Client: The target is glycine cleavage system H protein from Gammaproteobacteria: MSNLPPQLRYTESHSWVIFEDDVLLVGITDYAQNALGDIVFVESPEDGMHYQQGQQIGMIESVKTGSDIYAPVTGKVVDVNEALINSPELINEDPYSAWIYKILPASKVEIEQLLTAKDYLNLINKN

The starting binder is a nanobody: QVQLQESGGGLVQAGGSLRLSCAVSGISISDLHMYWYRQAPGKQRELVAIISTRRQIYYADSAKGRFTISRDNTKNTVYLQMDNLKPEDTAVYYCNARRDSDRYWGQGTQVTVSS

Where do they meet?

Consultant: The site centres on target strands carrying hydrophobic Val40, Phe41 and Met59 and acidic Glu43, Glu61 and Asp68. All three binder CDR loops take part. Numbering is sequential along each chain, without an antibody scheme. Every structure and every verdict on binding here is computed, not measured.

Client: The first design has I50S in CDR2, where Ile50 rests against the target's Phe41 and Glu61. What happens?

Consultant: Predicted affinity decreases sharply, and the complex cannot be modelled reliably. Small, polar serine probably leaves a gap beside the aromatic ring. The starting sequence remains the working design.

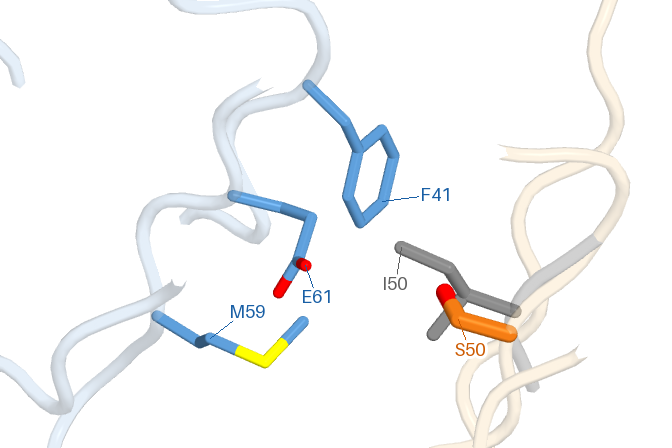
I50S near target Phe41, Met59 and Glu61, with the old side chain gray, the new one orange and target residues blue. Throughout, dashed lines are the polar contacts of just the one model drawn; some don't hold up in repeat predictions, and the text doesn't count them.

Client: What about Q56S in CDR2, with D100G and S101D in CDR3? Gln56 touches the target's Glu43 and hydrogen-bonds to its Ser44 backbone. Asp100 bonds through its backbone to target Asp68, bringing like charges close. Ser101 has no lasting contact.

Consultant: The predicted gain is large, and this becomes the working design. Ser56 hydrogen-bonds to Glu43, Gly100 only grazes Asp68, and Asp101 makes no stable contact. Binder Arg54 also gains a hydrogen bond to target Tyr51. Relief of charge repulsion and the serine's bond may both help, but no single replacement can be credited.

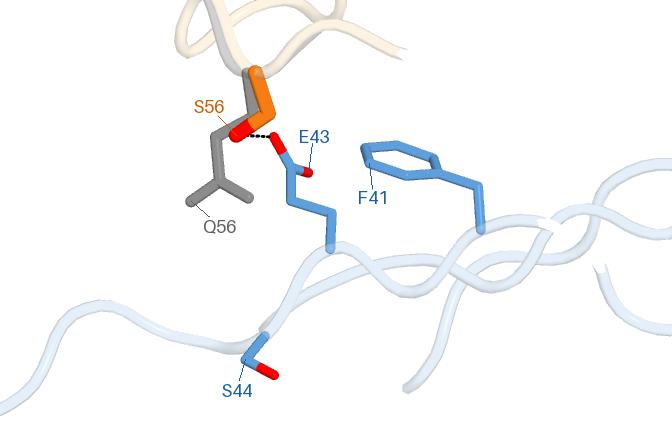
Q56S with target Phe41, Glu43 and Ser44.

Client: And I50M? In the working design, Ile50 touches just the target's Glu61.

Consultant: Predicted affinity increases, so Met50 is carried forward. It lies against target Phe41 and Met59, which suggests that a longer, flexible hydrophobic chain fills this patch better. Binder Leu47 now meets target Glu61 and binder Ser56 meets Phe41, while the Arg54 bond to Tyr51 disappears.

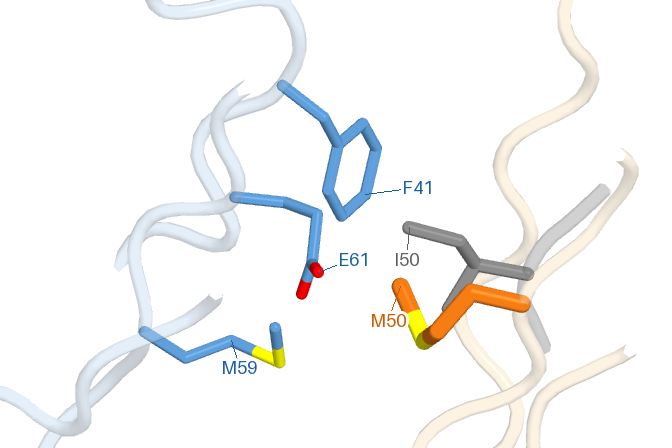
I50M with target Phe41, Met59 and Glu61.

Client: Suppose R54I, S56F and G100D come together. Arg54, in CDR2, forms a salt bridge with target Glu43 and a hydrogen bond to the target's Ser44 backbone. Ser56 bonds to Glu43 and touches Phe41, while Gly100 grazes Asp68.

Consultant: That brings a large predicted loss, with no dependable binding arrangement. Hydrophobic side chains cannot supply those bonds to Glu43, and an acid returns near Asp68. Any of these could contribute.

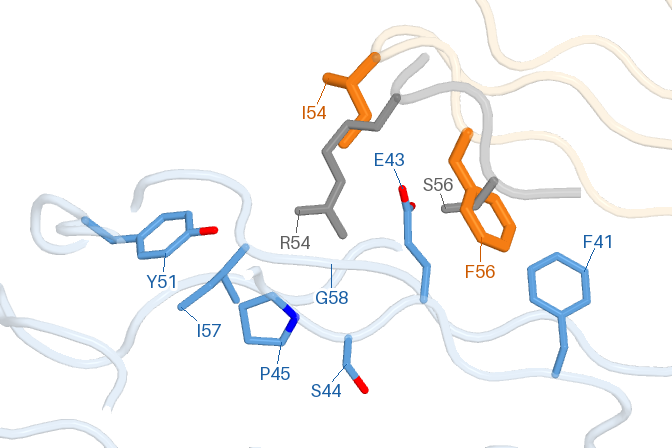
R54I and S56F with target Phe41, Glu43, Ser44 and nearby residues.

Client: How does R54G do alone, given the arginine's links to target Glu43 and Ser44?

Consultant: Predicted affinity falls steeply. Gly54 makes only faint contact with Glu43. The salt bridge and backbone hydrogen bond are both gone, so the arginine appears to be an anchor.

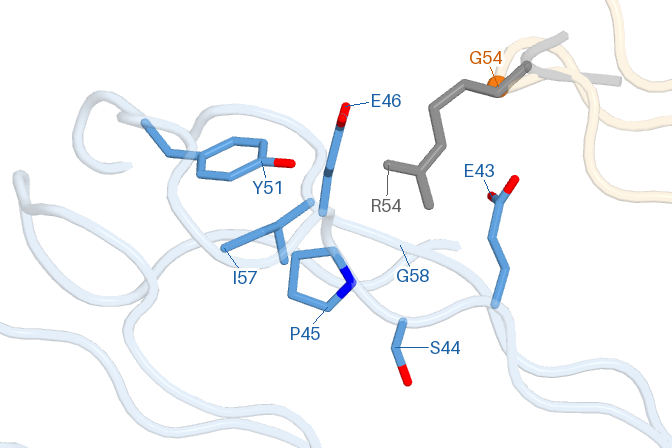
R54G with target Glu43, Ser44 and nearby residues.

Client: Tyr58, in CDR2, covers the target's Val40 and Phe41. What does Y58F do?

Consultant: Predicted affinity is essentially unchanged. Phe58 covers the same residues, so the hydroxyl seems dispensable on this hydrophobic surface. The working design keeps Tyr58.

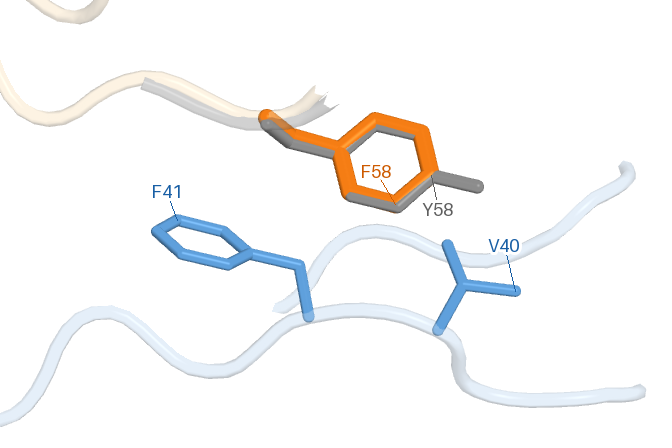
Y58F with target Val40 and Phe41.

Client: Next come H33N, S56K and R98K. His33, in CDR1, touches target Met59 and hydrogen-bonds to Asp68. Ser56 contacts target Phe41 and Glu43. Arg98, in CDR3, lies along target Gly66 and forms a salt bridge with Asp68.

Consultant: The result is a large predicted loss, and the binder's placement becomes uncertain. Changing His33 and Arg98 together may disrupt the hold on Asp68, and lysine may crowd position 56, but this design cannot separate those effects.

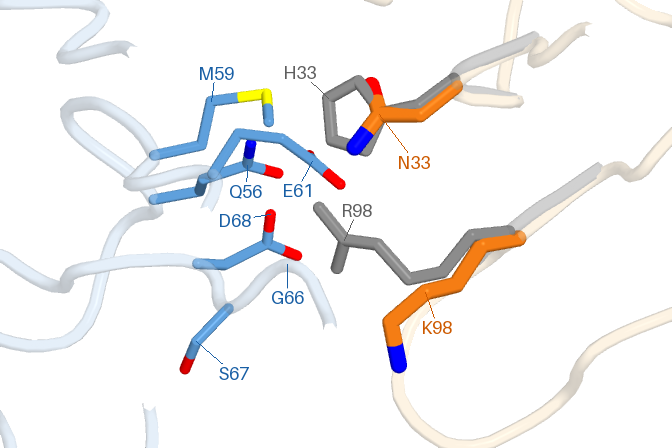
R98K and H33N, laid onto the earlier design's pose, with target Met59, Gly66, Asp68 and nearby residues.

Client: What about S52K in CDR2? Ser52 hydrogen-bonds to the target's Glu43.

Consultant: Predicted affinity decreases greatly, and no trustworthy complex emerges. Although its charge complements glutamate, lysine is probably too long for a spot where serine already reaches the acid.

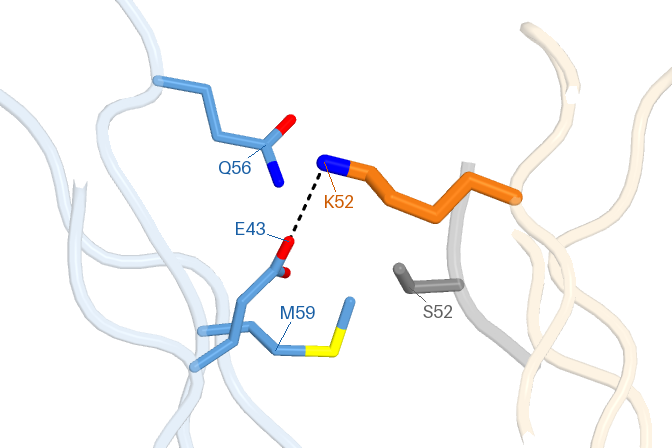
S52K with target Glu43, Gln56 and Met59.

Client: Take R54K, S56D and G100A. Arg54 holds the target's Glu43 and Ser44, Ser56 bonds to Glu43, and Gly100 brushes Asp68.

Consultant: Together they give a large predicted loss. Lys54 touches Glu43 without a salt bridge, and bonds to the target's Ile57 backbone instead of Ser44. Asp56 puts negative charge beside Glu43, while Ala100 skims target Asp68 and Tyr70. Poorer charge pairing at Glu43 is a plausible cause, though no replacement is isolated.

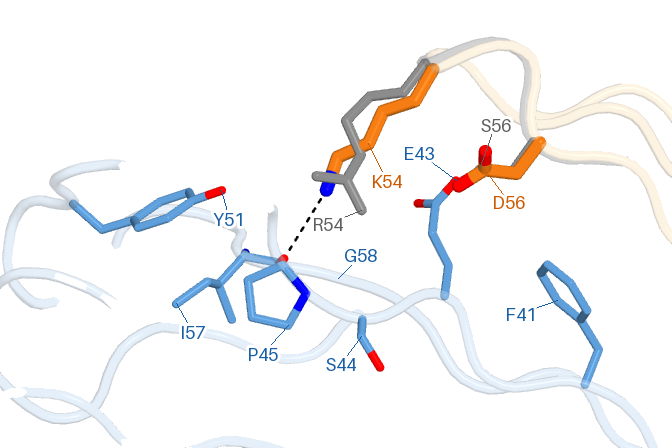
R54K and S56D with target Glu43, Ser44, Ile57 and nearby residues.

Client: Tyr35, in CDR1, leans on target Glu61 and hydrogen-bonds to it. How does Y35F fare?

Consultant: Predicted affinity drops a long way. Phe35 still touches Glu61 but cannot donate the hydrogen bond, and binder Leu47 loses its contact there. Binder Arg98 and Arg103 form salt bridges to Glu61, evidently without compensating. Unlike position 58, this one seems to need a polar group.

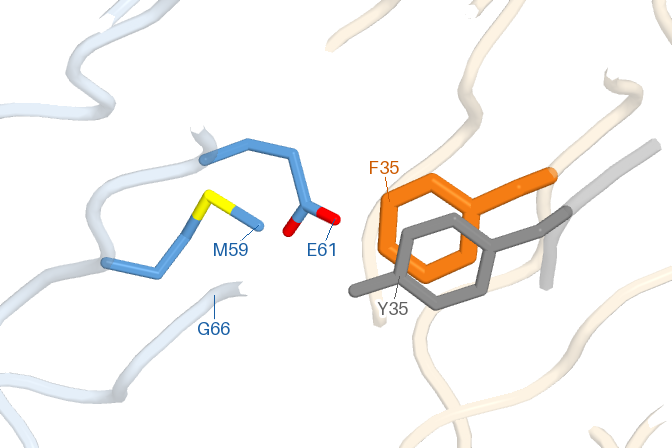
Y35F with target Met59, Glu61 and Gly66.

Client: And M50W, where the methionine sits against target Phe41 and Met59?

Consultant: The predicted loss is large, with no convincing model of the complex. Tryptophan is probably too bulky and rigid. Given the serine result, the space seems to suit a medium-sized hydrophobic chain.

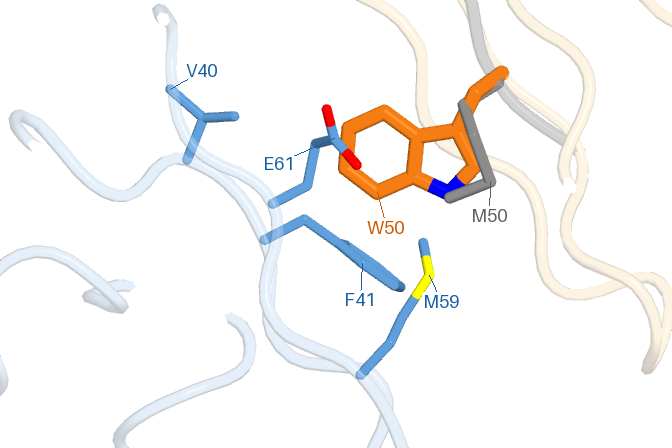
M50W with target Val40, Phe41, Met59 and Glu61.

Client: What does R98K do by itself? Arg98 lies along the target's Gly66 and pairs with its Asp68.

Consultant: Predicted affinity decreases markedly. Lys98 hardly reaches either residue, and the salt bridge is lost. Positive charge alone looks insufficient; arginine's reach and broad guanidinium group probably matter. This replacement could by itself account for the loss when it accompanies H33N and S56K.

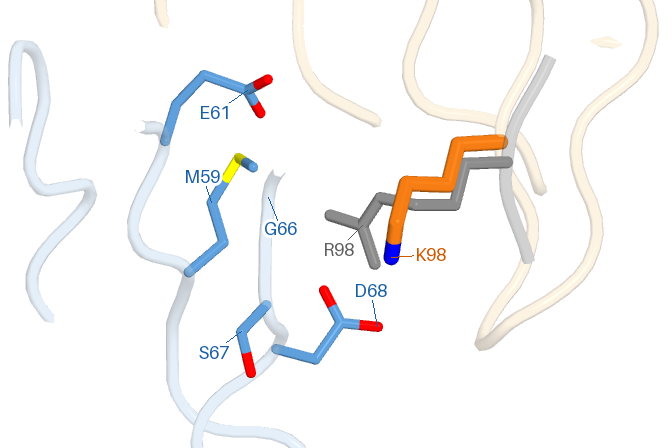
R98K with target Gly66, Asp68 and nearby residues.

Client: How about Y58M, replacing the ring that covers target Val40 and Phe41?

Consultant: There is a predicted loss, though a more moderate one. Met58 touches the same residues, so the contacts alone don't explain it. Since tyrosine and phenylalanine perform alike, a flat ring may fit this surface better.

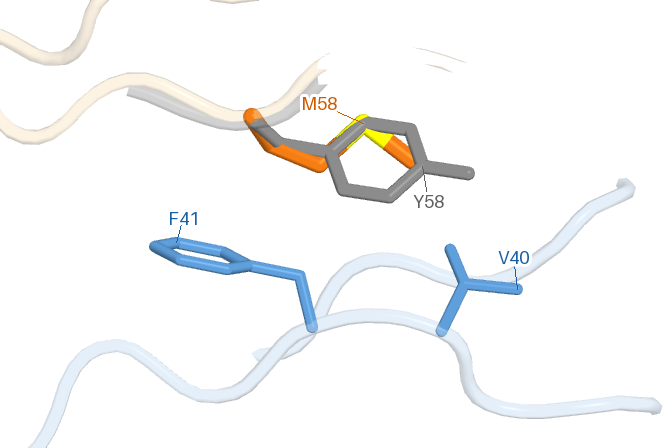
Y58M with target Val40 and Phe41.

Client: Back to Ser52 and its hydrogen bond with target Glu43: what does S52A do?

Consultant: It causes a large predicted loss. Ala52 is similar in size but lacks the hydroxyl, and scarcely meets Glu43. Taken with the lysine result, this points to a need for a short hydrogen-bond donor.

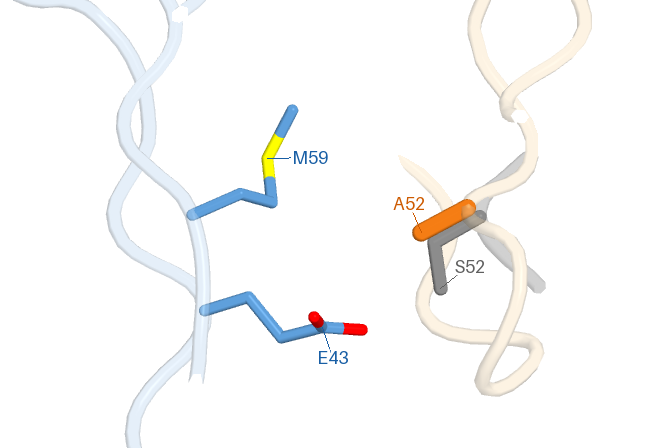
S52A with target Glu43 and Met59.

Client: And Y35H, where the tyrosine both touches target Glu61 and hydrogen-bonds to it?

Consultant: Predicted affinity increases, and His35 joins the working design. It preserves the hydrogen bond that phenylalanine cannot make. Binder Leu47 trades its Glu61 contact for target Val63, forming a backbone-to-backbone hydrogen bond, and binder Met50 now also touches Glu61. The smaller ring may let the surfaces settle closer.

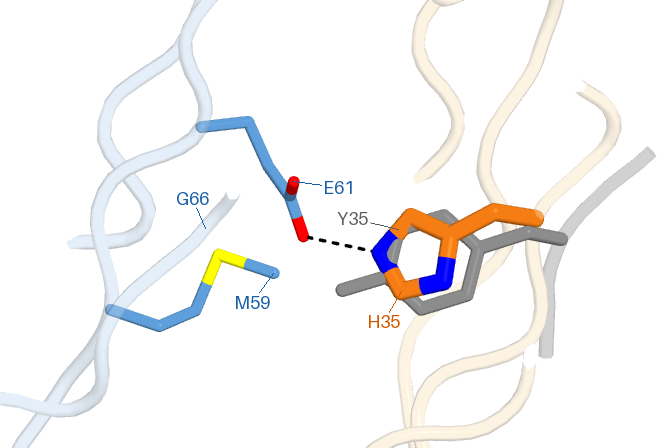
Y35H with target Met59, Glu61 and Gly66.

Client: Which design is best overall?

Consultant: The one carrying Y35H, I50M, Q56S, D100G and S101D. It shows a large predicted gain over the start, and its interface is modelled with confidence: QVQLQESGGGLVQAGGSLRLSCAVSGISISDLHMHWYRQAPGKQRELVAMISTRRSIYYADSAKGRFTISRDNTKNTVYLQMDNLKPEDTAVYYCNARRGDDRYWGQGTQVTVSS

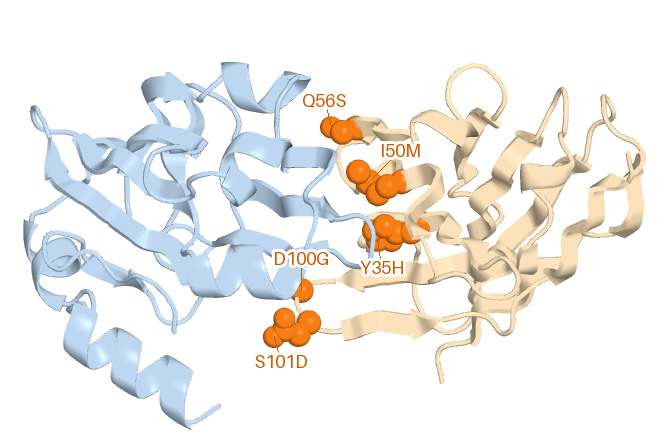
The final complex, with the target pale blue, the binder pale orange and side chains that differ from the start as orange spheres.

Client: So what does this target want from a binder?

Consultant: The predictions favor well-fitted hydrogen-bond donors and arginines facing its acids. For target Glu43, that means binder Arg54 and a small hydroxyl at 52. Target Glu61 prefers a donor at 35, with histidine ahead of tyrosine. Target Asp68 pairs with binder Arg98, which also bridges to Glu61 in the final model. Binder His33, Ser56 and Gly100 contribute contacts, but are never varied alone.

On the target's hydrophobic Val40, Phe41 and Met59, the predictions favor flexible methionine at binder position 50 and an aromatic ring at 58. They argue against a tiny or very bulky residue at 50, a long one at 52, lysine at 98, and removing the donors at 35, 52 or 54. More tentatively, they disfavor acidic side chains beside the target's Glu43 or Asp68.